Target, an NAD(P)-dependent oxidoreductase from Candidatus Bathyarchaeota archaeon: MTKLGILGLGKMGSAFALNLLLKGHEVHVYNRSKERLRELVAKGAIAHPSPYELGKSVDVVVTSLTDQDVVEIIVMGKDGALHGMKRGALWIEMSTIDPDASHQASKQRSQGSIGLMPQS
Starting binder, a 72-residue minibinder: MRLRVSGPDGVMWLDVFEDKDGNVHIVDVTDPKNPVTLRILTKEDLKRNPEDEEGMLIKMKKIALVVIGAFQ

Predicted structure:
Amino acid sequence: MTKLGILGLGKMGSAFALNLLLKGHEVHVYNRSKERLRELVAKGAIAHPSPYELGKSVDVVVTSLTDQDVVEIIVMGKDGALHGMKRGALWIEMSTIDPDASHQASKQRSQGSIGLMPQS
Amino acid sequence: MRLRVSGPDGVMWLDVFEDKDGNVHIVDVTDPKNPVTLRILTKEDLKRNPEDEEGMLIKMKKIALVVIGAFQ
């Protein structure tokens, strides 16, 4: 069964995590604020101490944050989920960002490429 | 819903939506001038075990799962 990780528990991220839990999926969560983690853990989510640890545990990582710089830190930063993700795992970014702008940033994301991340 | 999906085969930009009949459309919009429908999944398609499917169909089913969860 697919293991799903939700990075960030804002309004959209929390609702998304809850919907997946209610449908019986295995949902892993990370958020900087522990209050939001407790609510979802009470409903069956598995909380992790860092994006890296979450990435090690899941098949799909989902981000739905509005701040692209925060997304890059949580996924590609020092303790980012990318560094824990297994081969074949997917990163799904649920965004309204223009494909042209985000396409350019996506070209910089490459497994094993250290010097390609932009400094924000 | 528009998604950026990153995996071992690279990056895709997808529009994923459910039609009035409950079918899930997955459309590649990486080139917005030339959208390409990759898959239309029915409810029956989504219920099949993805572990018995080919790699691209497995990927499309996982993506559809995420989107359906978001629409509730």

The binder's first strand, Met1 to Ser6, lies along the target strand Leu90 to Met94, paired with it backbone to backbone. Its second helix covers a greasy patch formed by target Phe16, Val62 and Ile92, and the binder's tail reaches target Asn19 and Lys23. Structures and outcomes alike come from a structure prediction model; nothing here is measured. Each trial alters the running best, which is the starting binder at first.

### Trial 1: Leu65 and Gln72

Q: In helix 2, Leu65 packs against target His25; in the tail, Gln72 rests on target Asn19 and Lys23. Are Leu65→Arg and Gln72→Arg predicted to improve binding to the target?

A: No, the pair is predicted to make binding worse, so the running best stays. Neither arginine is placed confidently, so there are no new contacts to read. One plausible reason is charge: Arg72 would bring a second positive group near Lys23.

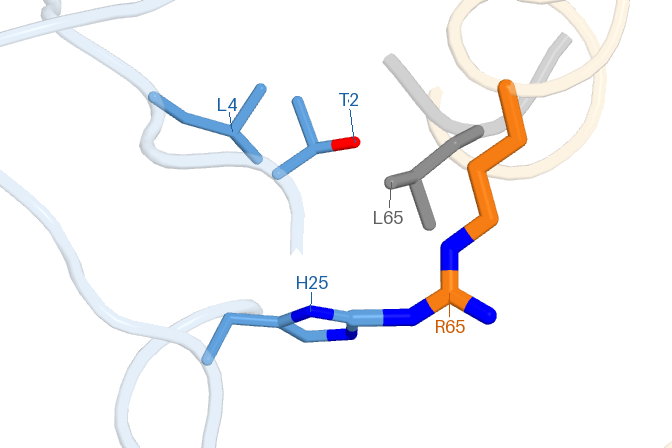
Leu65→Arg in trial 1, with target Thr2, Leu4 and His25; the old side chain is gray, the new one orange and the target's residues blue. Throughout, dashed lines are the polar contacts of just the one model drawn; only those that persist from model to model count as bonds in the text.

### Trial 2: Ser6 and Asp15

Q: Ser6, in strand 1, pairs with target Trp91 through its backbone and packs against it. Asp15, in strand 2, has no steady target contact. I'd be much obliged if you could tell me whether Ser6→Thr and Asp15→Asn improve the predicted affinity.

A: Yes, predicted affinity improves, and both mutations join the running best. Thr6 keeps the pairing and the packing on Trp91, and also touches target Arg109. Threonine's extra methyl group probably offers more surface to pack. Asn15 still touches nothing, and its share of the gain is unknown.

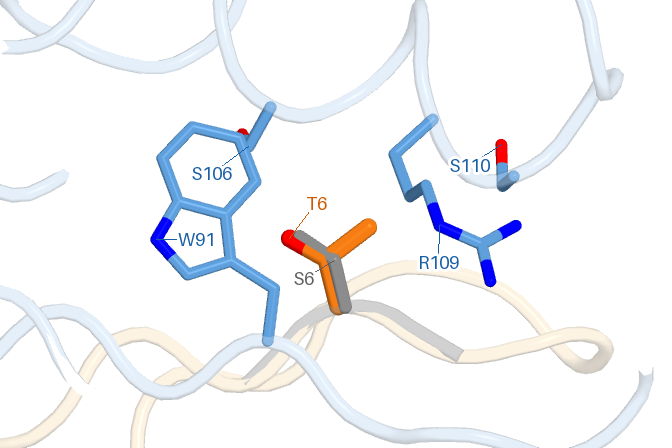
Ser6→Thr in trial 2, with target Trp91, Ser106, Arg109 and Ser110.

### Trial 3: Glu18 and Glu51

Q: Neither Glu18, in strand 2, nor Glu51, in a loop, holds a steady target contact. What are Glu18→Lys and Glu51→Asp expected to do to the strength of the complex?

A: Strengthen it, by a large predicted margin; both are carried forward. The binder shifts, and Asp51 now packs on target Met1 and Thr2 and hydrogen-bonds to Thr2's side chain and backbone. Lys62 gains a hydrogen bond to the backbone of target Gly88, while Asn49 reaches His25. An acid suits polar Thr2, but Glu51 was an acid too, so chemistry alone doesn't explain the shift. Lys18 still touches nothing.

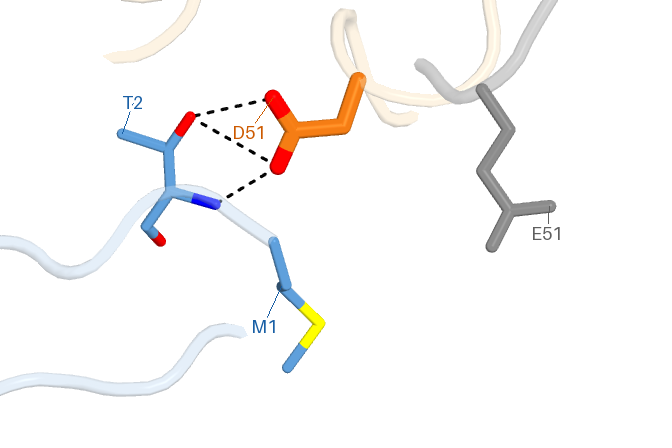
Glu51→Asp in trial 3, the old binder laid onto the new pose, with target Met1 and Thr2.

### Trial 4: His25 and Ile58

Q: The binder's own His25, in strand 3, and Ile58, in helix 2, both lack steady target contacts. Are His25→Asn and Ile58→Glu predicted to improve binding to the target?

A: No, the prediction is roughly neutral, and the running best keeps His25 and Ile58. The new residues touch nothing on the target either, which fits the flat result.

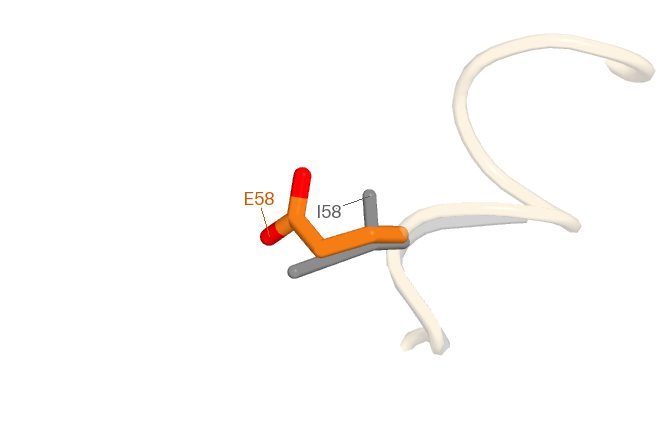
Ile58→Glu in trial 4, with no target residue close enough to be drawn.

### Trial 5: Arg4 and Thr6

Q: Both residues sit in strand 1 and pair with the target through their backbones. Arg4 pairs with Glu93 and packs on Trp91 and Glu93; Thr6 pairs with Trp91 and packs on it. I'd be much obliged if you could tell me whether Arg4→Trp and Thr6→Tyr improve the predicted affinity.

A: No, predicted affinity drops, and the running best is unchanged. Both backbone pairings survive and Tyr6 still packs on Trp91, but Trp4 trades Trp91 for Ser95 as the binder shifts. A likely cost is arginine's positive charge beside Glu93, which tryptophan lacks, though the two mutations aren't separated.

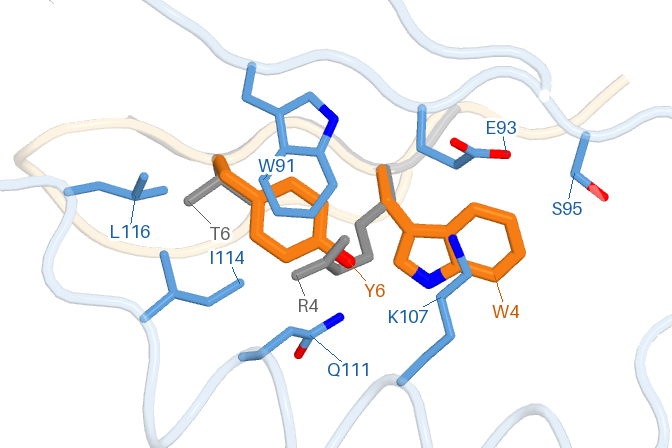
Arg4→Trp and Thr6→Tyr in trial 5, with target Trp91, Glu93, Ser95, Lys107, Gln111, Ile114 and Leu116.

### Trial 6: Leu3 and Val66

Q: Leu3, in strand 1, packs on target Ile92 and Met94. Val66, in helix 2, packs on the same two and on Phe16. What are Leu3→Ala and Val66→Ala expected to do to the strength of the complex?

A: Weaken it, by a large predicted margin, so neither is kept. The model places neither alanine confidently. Alanine is smaller than leucine or valine, so the greasy patch probably loses cover from both sides.

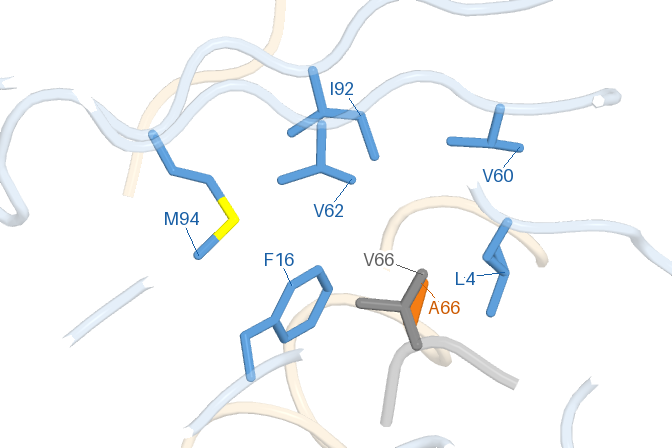
Val66→Ala in trial 6, with target Leu4, Phe16, Val60, Val62, Ile92 and Met94.

### Trial 7: Leu57 and Ile58

Q: Leu57 ends the loop before helix 2 and Ile58 begins the helix; neither holds a steady target contact. Are Leu57→Pro and Ile58→Glu predicted to improve binding to the target?

A: Yes, predicted binding improves, and both enter the running best. Pro57 and Glu58 touch nothing themselves, but the binder shifts: the backbone of Ile68 now hydrogen-bonds to target Asn19 and Lys23, and that of Phe71 to Asn19. Gln72 loses its packing on Asn19. Ile58→Glu was neutral alongside another mutation in trial 4, so Pro57 may matter more, perhaps through its rigidity, but it is never tested alone.

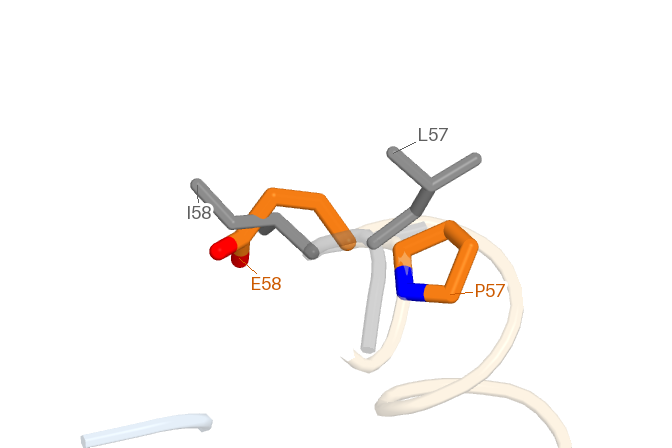
Leu57→Pro and Ile58→Glu in trial 7, with no target residue close enough to be drawn.

### Trial 8: Val11 and Leu46

Q: Val11, in strand 2, has no steady target contact, and Leu46, in helix 1, only grazes target Lys23. I'd be much obliged if you could tell me whether Val11→Gln and Leu46→Asp improve the predicted affinity.

A: No, predicted affinity drops sharply, and the running best stands. Asp46 does form a salt bridge with Lys23, as opposite charges can, while Phe71 loses its backbone hydrogen bond to Asn19. Gln11 touches nothing. These contacts don't account for so large a loss.

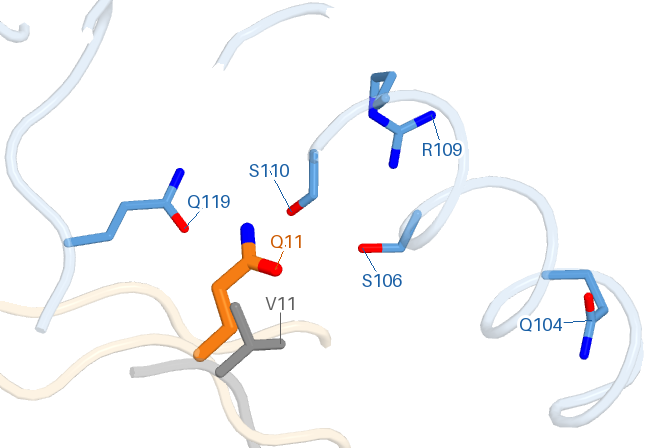
Val11→Gln in trial 8, with target Gln104, Ser106, Arg109, Ser110 and Gln119.

### Trial 9: Asp51 and Lys59

Q: Asp51 packs on target Met1 and Thr2 and hydrogen-bonds to Thr2. Lys59, in helix 2, packs on target Leu90. What are Asp51→Phe and Lys59→Phe expected to do to the strength of the complex?

A: Weaken it, by a large predicted margin; neither is adopted. Phe51 still packs on Thr2 but loses Met1 and the hydrogen bonds, which its greasy side chain cannot make. Phe59 stays on Leu90. Elsewhere, Ile68 loses its backbone hydrogen bonds to Asn19 and Lys23.

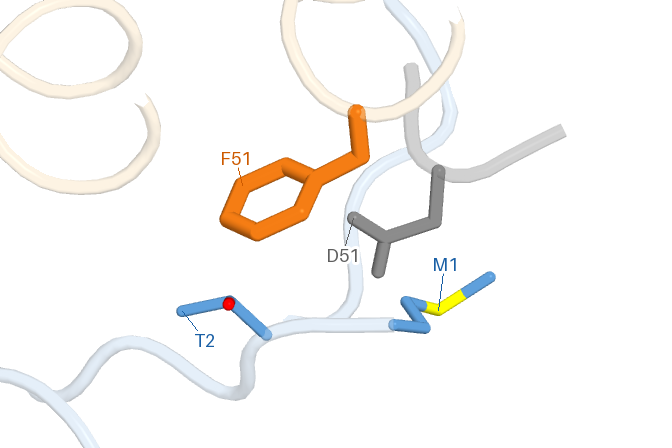
Asp51→Phe in trial 9, with target Met1 and Thr2.

### Trial 10: Pro8 and Val11

Q: Pro8, in the loop after strand 1, packs on target Gly88; Val11 has no steady target contact. Are Pro8→Ile and Val11→Gln predicted to improve binding to the target?

A: No, the prediction is roughly neutral, and the running best is kept. The binder shifts, Ile8 packs on target Arg87 instead of Gly88, and Gln11 touches nothing. One small greasy contact seems to replace another.

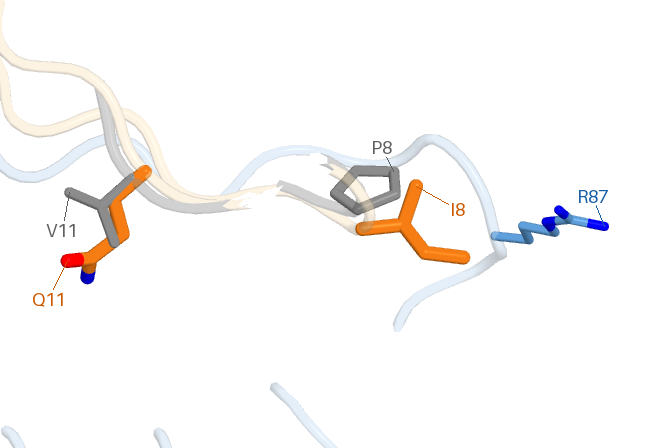
Pro8→Ile and Val11→Gln in trial 10, the old binder laid onto the new pose, with target Arg87.

### Trial 11: Lys61 and Ala70

Q: Both sit in helix 2. Lys61 makes only slight contact with target Thr2, while Ala70 packs on target Phe16. I'd be much obliged if you could tell me whether Lys61→Met and Ala70→Tyr improve the predicted affinity.

A: No, predicted affinity drops sharply, and neither is kept. Met61 touches Thr2 as lightly as before, but Tyr70 leaves Phe16 for Thr96, and Phe71 loses its backbone hydrogen bonds to Asn19 and Lys23. Tyrosine is probably too bulky for alanine's place.

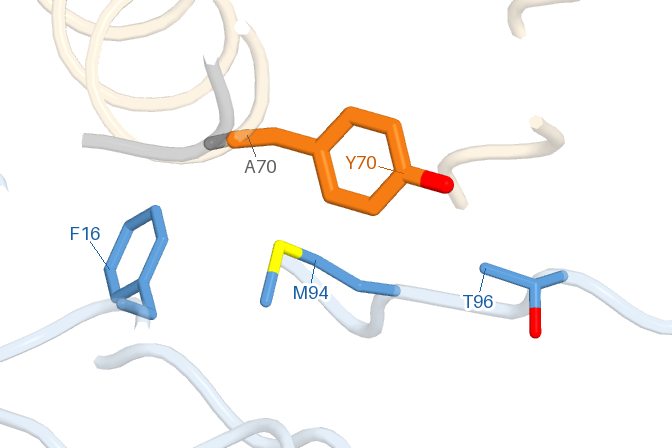
Ala70→Tyr in trial 11, with target Phe16, Met94 and Thr96.

### Trial 12: Arg2 and Ala70

Q: Arg2, in strand 1, pairs with target Ser95 backbone to backbone, and Ala70 packs on Phe16. What are Arg2→Ser and Ala70→Gly expected to do to the strength of the complex?

A: Weaken it, so the running best remains. Ser2 keeps the pairing and adds a side-chain hydrogen bond to the backbone of target Ile97. Gly70, with no side chain to pack, makes only faint contact with Phe16, which may be part of the cost.

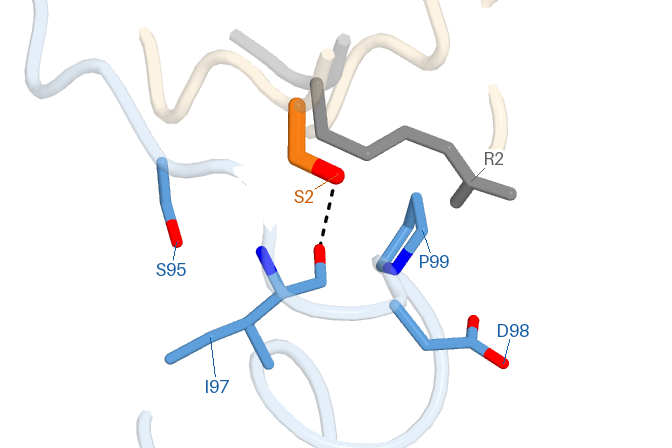
Arg2→Ser in trial 12, with target Ser95, Ile97, Asp98 and Pro99.

### Trial 13: Thr37 and Arg48

Q: Thr37, in strand 4, has no steady target contact, and Arg48, in a loop, just grazes target His25. Are Thr37→Ile and Arg48→Tyr predicted to improve binding to the target?

A: No, they are predicted to make binding worse, and neither is carried forward. Neither new residue touches the target steadily. Ile68 loses its backbone hydrogen bonds to Asn19 and Lys23, and Phe71 loses its one to Asn19; why such distant changes do this is unclear.

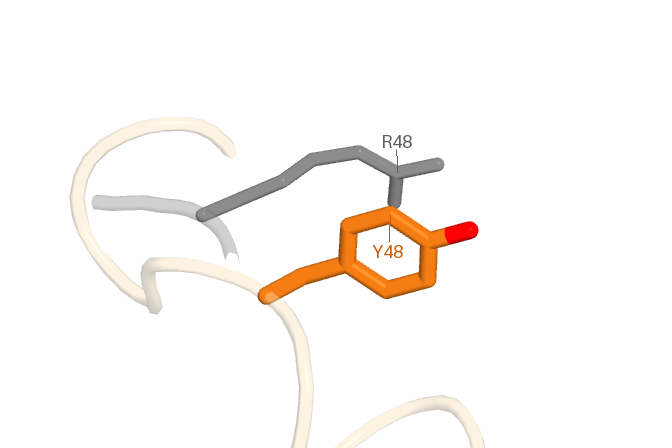
Arg48→Tyr in trial 13, with no target residue close enough to be drawn.

### Trial 14: Asp51 and Lys62

Q: Asp51 packs on Met1 and Thr2 and hydrogen-bonds to Thr2. Lys62, in helix 2, packs on target Asp59, Val60 and Leu90 and hydrogen-bonds to Gly88's backbone. I'd be much obliged if you could tell me whether Asp51→Glu and Lys62→Glu improve the predicted affinity.

A: No, predicted affinity drops, and the running best holds. Glu51 keeps every contact of Asp51, but Glu62 loses Asp59 and Gly88. Like charges repel, so a glutamate near Asp59 is the likelier problem. Ile68's backbone hydrogen bonds go too.

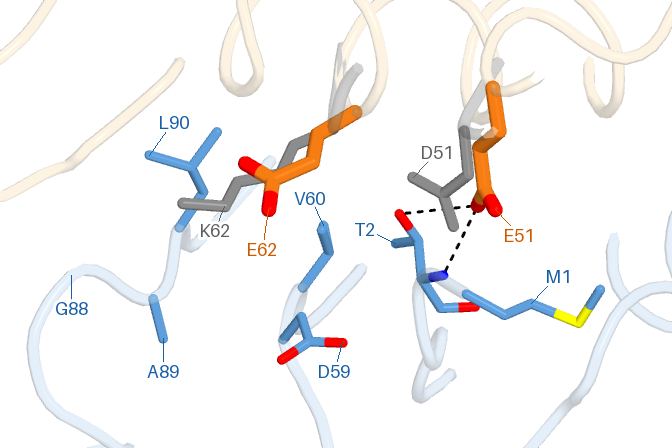
Lys62→Glu and Asp51→Glu in trial 14, with target Met1, Thr2, Asp59, Val60, Gly88, Ala89 and Leu90.

### Trial 15: Pro50 and Phe71

Q: Pro50, in a loop, brushes target His25. Phe71, near the tail, hydrogen-bonds through its backbone to Asn19 and Lys23. What are Pro50→Gly and Phe71→Leu expected to do to the strength of the complex?

A: Weaken it, by a large predicted margin; both are dropped. The binder shifts, Gly50 and Leu71 lose their target contacts, and Asp51 loses Met1 and its hydrogen bonds to Thr2. Leucine has a backbone too, so the shift, rather than the side chain directly, probably breaks those bonds at 71.

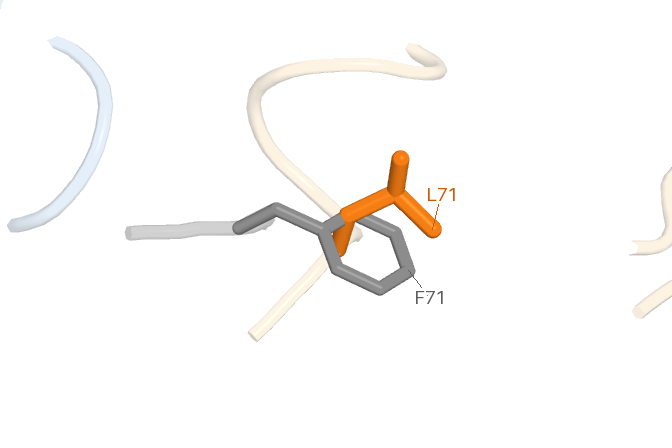
Phe71→Leu in trial 15, with no target residue close enough to be drawn.

### Trial 16: Arg48 and Val66

Q: Arg48 grazes His25, and Val66 packs on Phe16, Ile92 and Met94. Are Arg48→Tyr and Val66→Ser predicted to improve binding to the target?

A: No, they are predicted to make binding much worse, and the running best stays. Tyr48 has no steady contact. Ser66 keeps Phe16 but loses Ile92 and Met94, as might be expected of a smaller, polar side chain on a greasy patch. Backbone hydrogen bonds from Ile68 and Phe71 are lost as well.

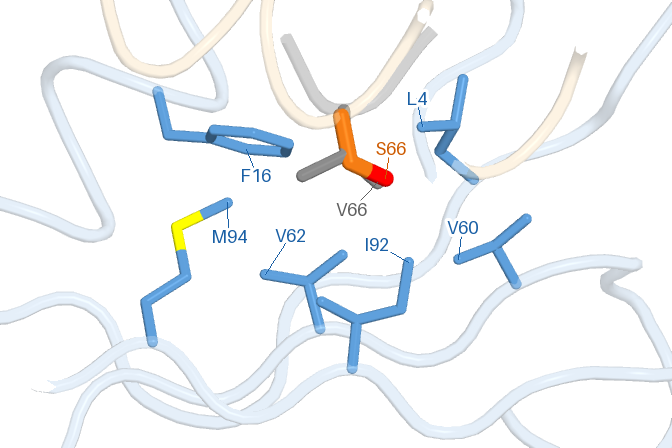
Val66→Ser in trial 16, with target Leu4, Phe16, Val60, Val62, Ile92 and Met94.

### Trial 17: Thr6 and Leu65

Q: Thr6 pairs with and packs on Trp91, while Leu65 packs on target Thr2, Leu4 and His25. I'd be much obliged if you could tell me whether Thr6→Asn and Leu65→Glu improve the predicted affinity.

A: No, predicted affinity drops sharply, and neither is kept. Asn6 holds its contacts and adds a side-chain hydrogen bond to Trp91's backbone. Glu65 hydrogen-bonds to Thr2 but gives up Leu4, and Asp51 loses part of its grip on Thr2. A charged group probably suits leucine's greasy place poorly.

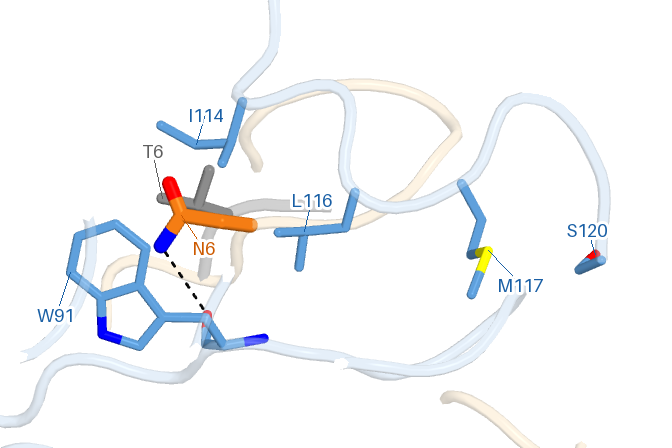
Thr6→Asn in trial 17, with target Trp91, Ile114, Leu116, Met117 and Ser120.

### Trial 18: Leu3 and Ala70

Q: Leu3 packs on Ile92 and Met94, and Ala70 on Phe16. What are Leu3→Tyr and Ala70→Val expected to do to the strength of the complex?

A: Weaken it, so the running best is unchanged. Tyr3 and Val70 keep the same partners, and Val66 even gains Val62. The contacts don't explain the loss.

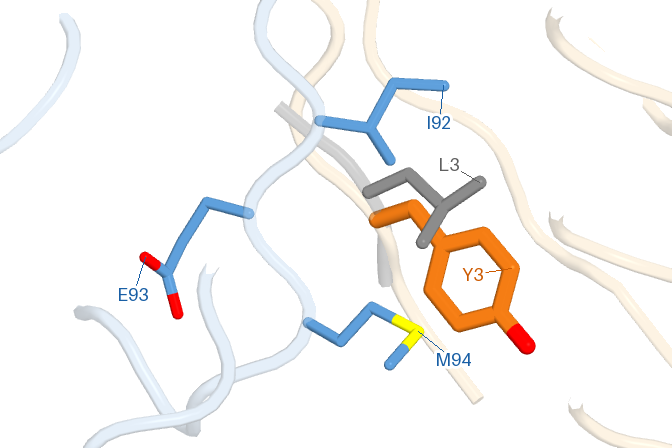
Leu3→Tyr in trial 18, with target Ile92, Glu93 and Met94.

### What this target wants

The overall best is the design from trial 7, predicted to bind far better than the start. It carries Ser6→Thr, Asp15→Asn, Glu18→Lys, Glu51→Asp, Leu57→Pro and Ile58→Glu.

Final binder: MRLRVTGPDGVMWLNVFKDKDGNVHIVDVTDPKNPVTLRILTKEDLKRNPDDEEGMPEKMKKIALVVIGAFQ

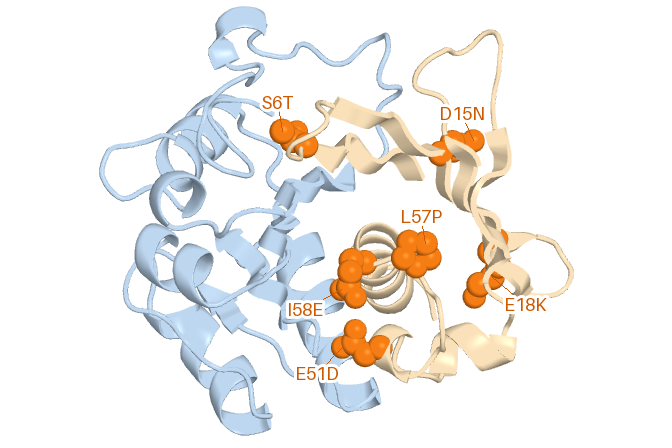
The whole final complex, target pale blue and binder pale orange, with the side chains that differ from the start as orange spheres.

The predictions favor a binder strand paired along target Leu90 to Ser95, with greasy Leu3 and Val66 covering Ile92 and Met94. Every replacement tried at 3 or 66 loses, though always in company. Leu65 appears to want a greasy side chain, since pairs that put either charge there do worse. Ala70 seems to want to stay small but not vanish: glycine, valine and tyrosine all come with losses.

Charge matters at the edges. Positive residues look best at 4, near Glu93, and at 62, near Asp59. At 51 an acid that hydrogen-bonds to Thr2 is favored over phenylalanine; aspartate is in the best design, but glutamate can make the same contacts. Threonine at 6 belongs to a winning pair, while tyrosine and asparagine appear only in losing ones.

The backbone hydrogen bonds from Ile68 and Phe71 to Asn19 and Lys23 are worth protecting, as many losing designs lack some of them. Positions 8 and 11 look tolerant, and since Gln11 is harmless in trial 10, Asp46 is the likelier culprit in trial 8. What to avoid, then, is shrinking or charging the greasy core, putting an acid beside Asp59, and trusting one new contact, even a salt bridge, to pay for losses elsewhere.